Design review of a minibinder against ribosomal protein uS9

The target was small ribosomal subunit protein uS9 from the Parcubacteria group.

Target sequence: MKSQPKGKYFEAVGRRKTAIARVRYYPGAEKLVGKNGIKINGRDYENYFPSLRYRNSILAPLRTLKVDEGYIEVRVQGGGIMAQSEAILMGIARAMVKFSEGYKKVLRASGHLTRDSRMVERKKYGLRKARRAHQWKKR

Starting binder: GEEELEELKEKIKKVEMEKVMEQIRTMMQQPEDPFDPFTAEQAMDFMKDEMEDMEEMLGDPDFFTDEDAESLNAEIEELAKAQ

This is the structural model for those sequences.
């Protein structure tokens, strides 16, 4: 009745702008993540992302870790296709860290756990919110 | 100074966490899969991950560029003339 063949999983959420991705990694599933092992909103990831650019993006944390076995299920909503791929990348990276904390250093060094919204949001906050910020810029 | 930078960082944290809270509210009220709702435990875990990444980003000394500092200096000079 219930589908329990996937077993234990590790879940995390990734976010990019308005895009949100819930990610579950099933390490014990007999699938290959780079082939038939990633489903996004019920669709195979190659069907969901027709462009190789976005497919390569979501595979990047797995390739960095050299993980090829398991199953990943993603539910993503909001944002555009590029933001969704970045949210999924972050969600996968966070889920892998929950599976093995030893992956955290590698994923941070590769930039997979780093938000890339700094330049746009930083400028907006810096221009409108700071008082006496001149004093902190001594050189 | 350092106090002004820390105030800016705290305001950025507040704005970003408000965005995260609104996204959590939406996920809990309008689950994509009603058989697998987004729980409070999952929301707390997500908030923890977002805060950790925020702290790392704000700890990066390259976060604030010289262009931002020049723009802030110009705004400060305009305010000083108004006094």
């Amino acid at each position: 009745m219930k589908s329990q063949p996937k077993g234990k999983y590790f879940e995390a959420v990734g976010r990019r702008k308005t895009a949100i991705a819930r990610v579950r990694y099933y390490p014990g599933a007999e699938k290959l993540v780079g082939k038939n092992g990633i489903k996004i909103n019920g669709r195979d990831y190659e069907n969901y992302f027709p462009s190789l650019r976005y497919r390569n993006s979501i595979l990047a944390p797995l390739r960095t870790l050299k993980v090829d076995e398991g199953y990943i299920e993603v539910r993503v909503q909001g944002g555009g296709i590029m933001a969704q791929s970045e949210a999924i990348l972050m969600g996968i990276a966070r889920a892998m860290v929950k599976f093995s904390e030893g992956y955290k250093k590698v994923l941070r060094a590769s930039g997979h756990l780093t938000r890339d919204s700094r330049m746009v949001e930083r400028k907006k906050y810096g221009l409108r919110k700071a008082r006496r910020a001149h004093q902190w810029k001594k050189r | 100074g350092e106090e002004e930078l820390e105030e800016l960082k705290e305001k950025i944290k507040k704005v970003e966490m408000e965005k995260v809270m609104e996204q959590i509210r939406t996920m809990m009220q309008q689950p994509e899969d009603p058989f697998d709702p987004f729980t409070a435990e999952q929301a707390m875990d997500f908030m923890k991950d977002e805060m950790e990444d925020m702290e790392e980003m704000l700890g990066d000394p390259d976060f604030f560029t010289d262009e931002d500092a020049e723009s802030l200096n110009a705004e400060i000079e305009e305010l000083a003339k108004a006094q």

All structures and binding outcomes here were computed predictions, and none was checked by experiment.

In trial 1, the predicted effect of Asp36Gly on binding, judged against the starting design, was an improvement. Asp36, in a binder loop, had formed salt bridges with target Arg24 and Arg75. Glycine gave these up but kept the backbone hydrogen bond to target Arg22. The binder shifted, losing its contacts with target Tyr125, while its Gln30, Asp33 and Pro34 engaged target Gln77, Arg22 and Arg75, respectively. Glycine's flexibility may have let the loop settle better against the target's strands. The substitution was kept.

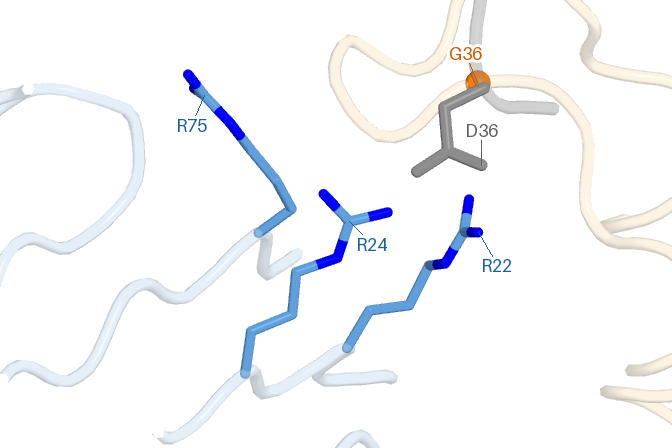
Asp36Gly beside target Arg22, Arg24 and Arg75, with the old side chain gray, the new one orange and target residues blue. The close-ups each come from a single predicted structure, whose polar contacts are dashed; only those that persist from model to model count as bonds in the text.

Trial 2 flagged Glu32Asp + Asp53Asn as tighter in prediction than the running best. Binder loop position 32 had no lasting contact with the target in either form. In the binder's second helix, Asp53 had paired with target Arg94 and Arg108, whereas the neutral asparagine only grazed the surface around Arg94. The pose moved, and binder Glu56 gained a salt bridge to target Arg108 and packing against Thr114. That rearrangement may have helped, but neither substitution was tested alone. Both were carried forward.

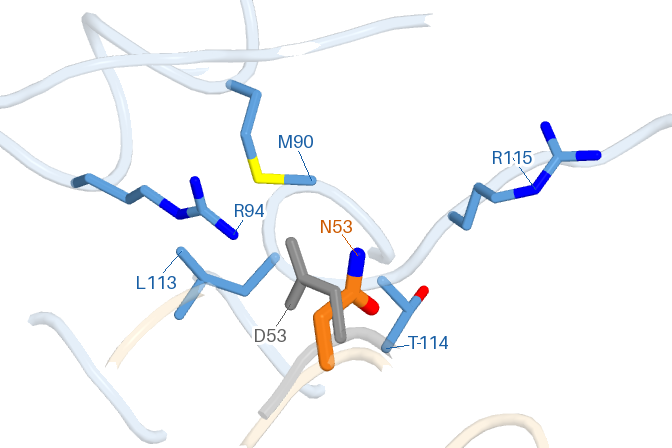
Asp53Asn near target Met90, Arg94, Leu113, Thr114 and Arg115, with the old binder laid onto the new pose.

Trial 3, Phe35Asp + Glu50Tyr, drew a flag for a large predicted affinity loss. Binder Phe35 had rested across the target's strands, on Arg22 to Arg24 and Glu73 to Arg75. Binder Glu50, in the second helix, had formed salt bridges with target Arg15 and Arg94. The variant could not be placed reliably on the target. Losing either the broad aromatic contact or the charge pairing could have been responsible, and the pair was dropped.

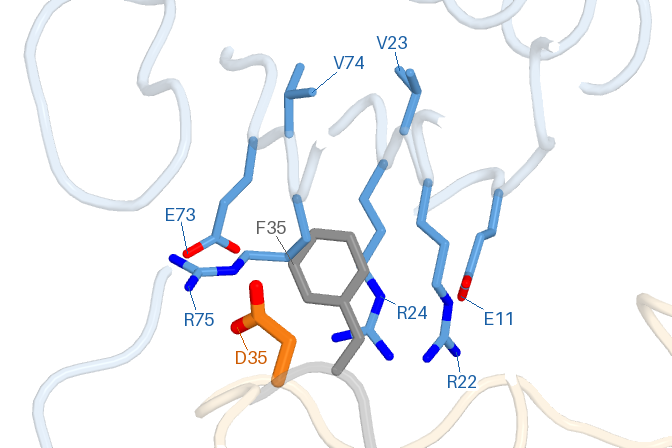
Phe35Asp laid onto the earlier pose, near target Arg22, Arg24, Glu73 and Arg75.

Trial 4 assessed Asp49Ser + Met57Glu, and the computed verdict was a gain. Both sites lay in the binder's second helix. Serine stayed against target Arg94 but gave up the aspartate's salt bridge to Lys98. Met57 had only brushed target Arg115, while glutamate paired with its charge and hydrogen-bonded to its backbone as the pose adjusted. An acid plausibly suited that arginine better, although this trial did not separate the substitutions. Both joined the running best.

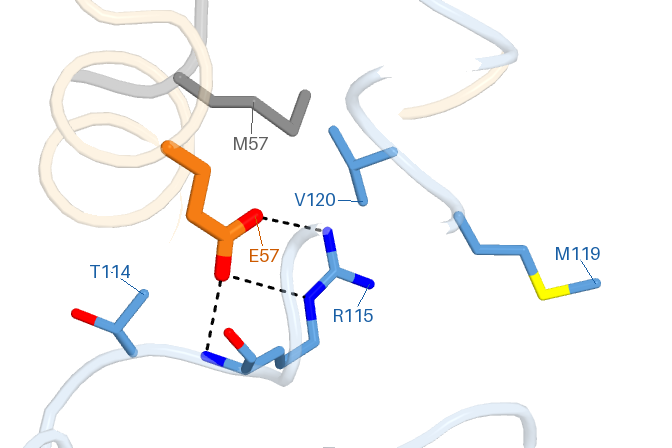
Met57Glu with target Thr114, Arg115, Met119 and Val120.

In trial 5, the predicted effect of Glu50Arg on binding was a large reduction from the running best. It put a positive charge where the binder's glutamate had bridged target Arg15 and Arg94, and no dependable pose emerged. Repulsion in place of attraction was the likely cause, perhaps with added crowding. Glu50 stayed.

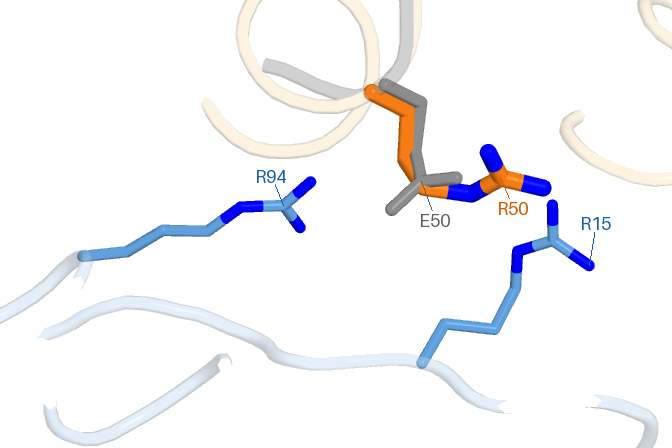
Glu50Arg laid onto the earlier pose, beside target Arg15 and Arg94.

Trial 6 flagged Ser49Gln as probably indistinguishable from the running best in predicted binding. Glutamine lay against target Arg94, as serine had, and added a hydrogen bond to it. The cost of ordering a longer polar side chain may have offset that bond. Serine was retained.

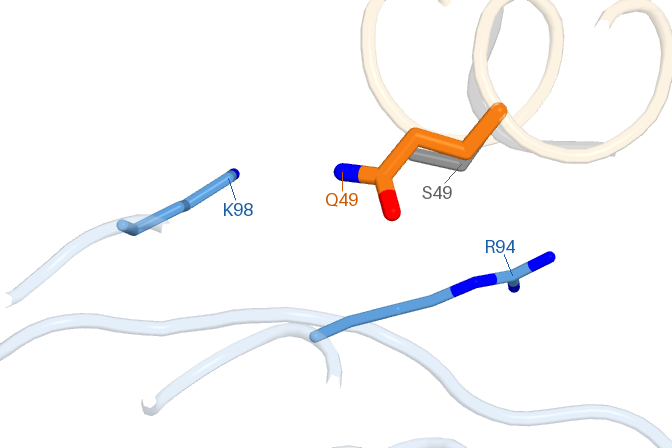
Ser49Gln with target Arg94 and Lys98.

The flag on trial 7, Phe38Leu, was a predicted affinity gain. In the binder loop, phenylalanine had touched target Val13 and Arg22, and the smaller leucine kept only Arg22. The binder repositioned, losing the hydrogen bond from its Gln42 to target Arg22, while its Lys48 came against target Trp136 and Lys137 and hydrogen-bonded to the latter's backbone. The benefit probably came from this new seating, since local contact had shrunk. Leu38 was carried forward.

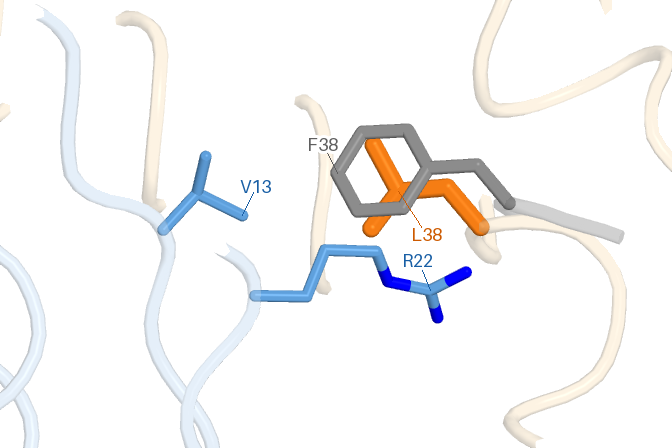
Phe38Leu with target Val13 and Arg22.

Trial 8 assessed Glu57Met, and the computed verdict was a loss. The restored methionine lay against target Arg115 but could not form the glutamate's salt bridge. Some contacts with target Trp136 and Lys137 also disappeared. This single reversal supported the inference that the charge at binder position 57 was useful, and glutamate stayed.

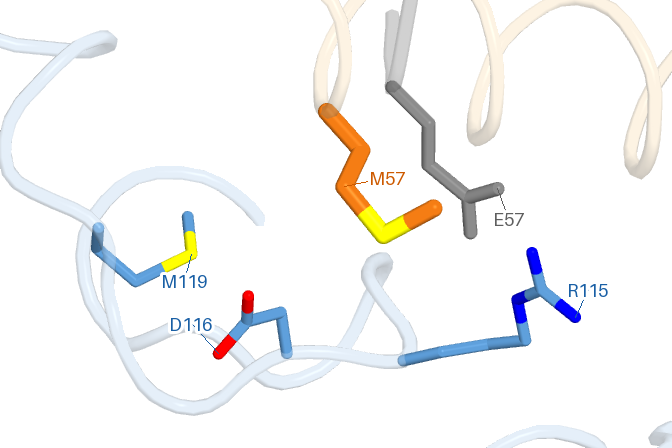
Glu57Met with target Arg115, Asp116 and Met119.

In trial 9, the effect of Lys48Gln + Pro61Glu on modelled binding was a reduction. Binder Gln48 still touched target Trp136 but let go of Lys137. In the binder loop after the second helix, Pro61 had rested on target Arg128 and Ala130, with a backbone hydrogen bond to Lys137, whereas glutamate merely skimmed target Leu127. Binder Asp62 gained a salt bridge to target Lys129, but binder Glu52 and Glu55 lost their hold on the target's Trp136 region. Either substitution could have unsettled this patch, and neither was kept.

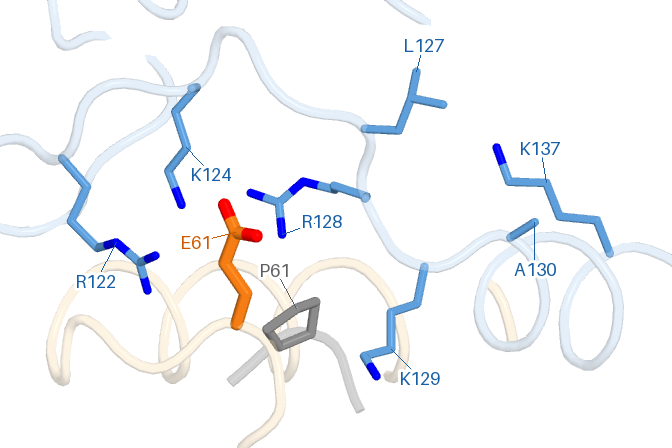
Pro61Glu near target Leu127, Arg128, Lys129, Ala130 and Lys137.

Trial 10 flagged Glu56Tyr + Thr65Met as far looser in prediction than the running best. Binder Glu56 had made a salt bridge to target Arg108 and a hydrogen bond to Thr114, and tyrosine replaced both with simple packing. Binder loop residue Thr65 had lightly touched target Trp136, while methionine found no steady partner. The pose changed, separating binder Met27, Leu38 and Lys48 from target Val13, Arg22 and Trp136, respectively. This trial alone could not assign the loss to either substitution. Both were discarded.

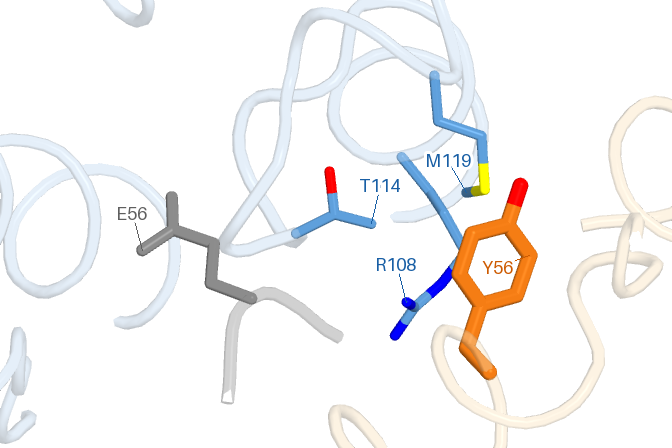
Glu56Tyr near target Arg108, Thr114 and Met119, with the old binder laid onto the new pose.

Trial 11, Gln30Arg + Glu56Asp, was flagged as leaving predicted affinity about the same. Arginine in the binder loop hydrogen-bonded to target Gln77, which glutamine had scarcely reached. The shorter acid at binder position 56 kept the salt bridge to target Arg108 but lost the bond to Thr114. Contacts with target Arg128 and Arg131 were also lost elsewhere. Gains and losses may have cancelled, and the running best stood.

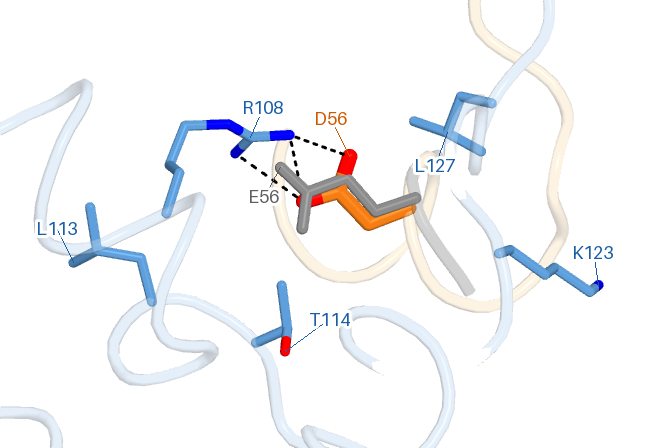
Glu56Asp near target Arg108, Leu113 and Thr114.

Trial 12 assessed Glu50Tyr + Ala69Trp, and the computed verdict was a large loss. Tyrosine removed the binder's acid between target Arg15 and Arg94, while tryptophan added bulk in the third helix, where alanine had sat against target Trp136. No trustworthy placement was found. Losing Glu50 was a plausible cause given trial 5, though crowding at binder position 69 could have contributed. The pair was rejected.

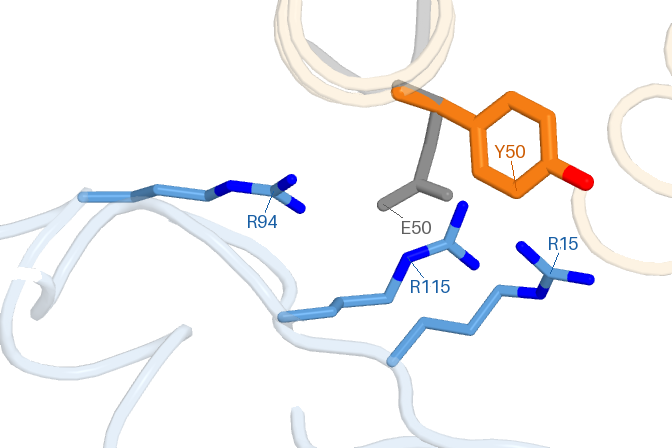
Glu50Tyr laid onto the earlier pose, near target Arg15, Arg94 and Arg115.

In trial 13, the predicted effect of Phe35Tyr on binding was a large reduction from the running best. The ring kept most of its packing and the residue gained hydrogen bonds to target Glu73, but it lost contact with target Val74 and its backbone bond to Arg24. Farther away, binder Lys48 and Glu55 lost contacts with target Lys137 and Trp136, respectively. Accommodating the hydroxyl may have displaced a closely fitted loop, although the contacts only partly explained so large a drop. Phe35 stayed.

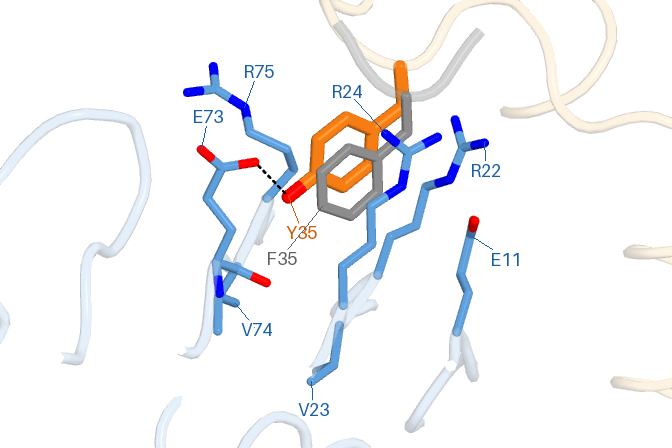
Phe35Tyr with target Arg22, Arg24, Glu73, Val74 and Arg75.

Trial 14 flagged Leu38Phe + Ser49Leu as much looser than the running best in the prediction. Phenylalanine regained target Val13, and leucine lay on target Arg94 as serine had. Binder Glu56 and Gly59 lost hydrogen bonds to target Thr114 and Arg128, respectively. Undoing trial 7 probably cost something, and a hydrophobic residue may have suited the charged surroundings of binder position 49 less well than serine or glutamine. Their shares were unresolved, and neither was kept.

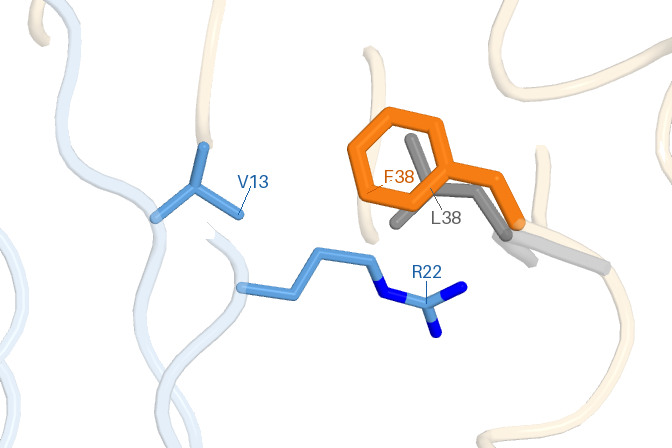
Leu38Phe with target Val13 and Arg22.

The flag on trial 15, Gln23Ser + Asp45Pro, was little change in expected affinity. In the binder's first helix, serine kept the contact with target Ile20 but lost glutamine's hydrogen bond to Arg15. In the second helix, proline gave up the salt bridge to target Lys98 and hardly reached that residue. Both interactions therefore seemed dispensable, though the contacts did not explain why a helix tolerated proline. The running best was unchanged.

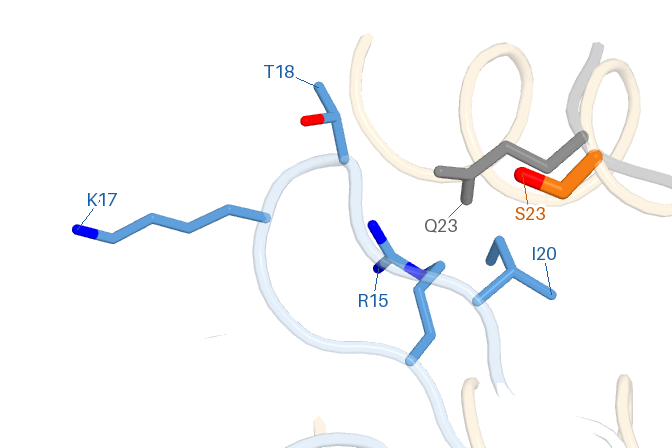
Gln23Ser with target Arg15, Lys17, Thr18 and Ile20.

Trial 16 assessed Glu56Tyr alone, and the computed verdict was neutral. Tyrosine traded the polar bonds to target Arg108 and Thr114 for packing against Arg108, Lys123 and Leu127. Binder Glu57 perhaps compensated through new hydrogen bonds to target Thr114 and the backbone of Arg115. This implicated Thr65Met, alone or in combination with the tyrosine, in the loss in trial 10. Glu56 was retained.

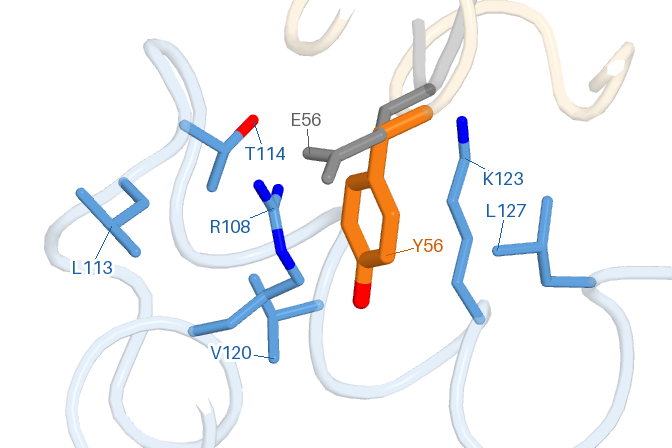
Glu56Tyr with target Arg108, Thr114, Lys123 and Leu127.

In trial 17, the effect of Phe35Tyr + Glu50Ala on predicted binding was a large reduction. The variant altered the ring lying on the target's strands and removed the acid paired with target Arg15 and Arg94, and its position on the target was left uncertain. Phe35Tyr had already fared badly alone, so the cost of alanine could not be isolated. Neither substitution was adopted.

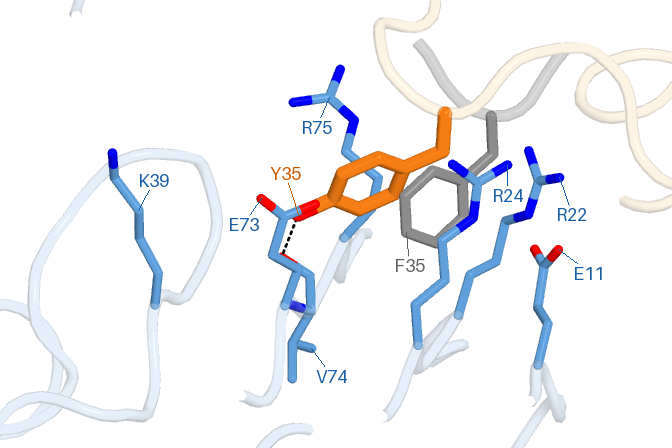
Phe35Tyr laid onto the earlier pose, near target Arg22, Arg24, Glu73 and Arg75.

The best design overall came from trial 7 and carried Glu32Asp + Asp36Gly + Phe38Leu + Asp49Ser + Asp53Asn + Met57Glu. It was predicted to bind far better than the start, with a confidently modelled interface.

Final binder: GEEELEELKEKIKKVEMEKVMEQIRTMMQQPDDPFGPLTAEQAMDFMKSEMENMEEELGDPDFFTDEDAESLNAEIEELAKAQ

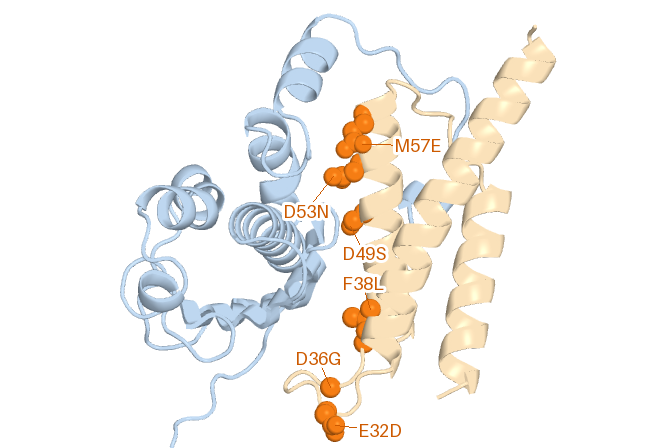
The whole final complex, with the target pale blue, the binder pale orange and side chains that differ from the start as orange spheres.

The predictions favored a binder that met this arginine-rich target with well-placed acids and a closely fitting loop. Against the target's strands around Arg22 and Arg75, they preferred phenylalanine at binder position 35, glycine at 36 and leucine at 38. In the second helix, they favored Glu50 facing target Arg15 and Arg94, and Glu57 facing target Arg115. Acids were not needed everywhere, since binder positions 45, 49, 53 and 56 each accepted an uncharged residue, with serine or glutamine serving at 49. Binder Lys48, Pro61 and Ala69 helped hold the target stretch from Arg128 to Lys137, and several poorer variants lost contacts there, although those binder positions were never varied alone. The predictions argued against replacing Glu50, adding even a hydroxyl to Phe35 or returning position 57 to methionine, and, less certainly, against leucine at 49 or larger side chains at 65 and 69.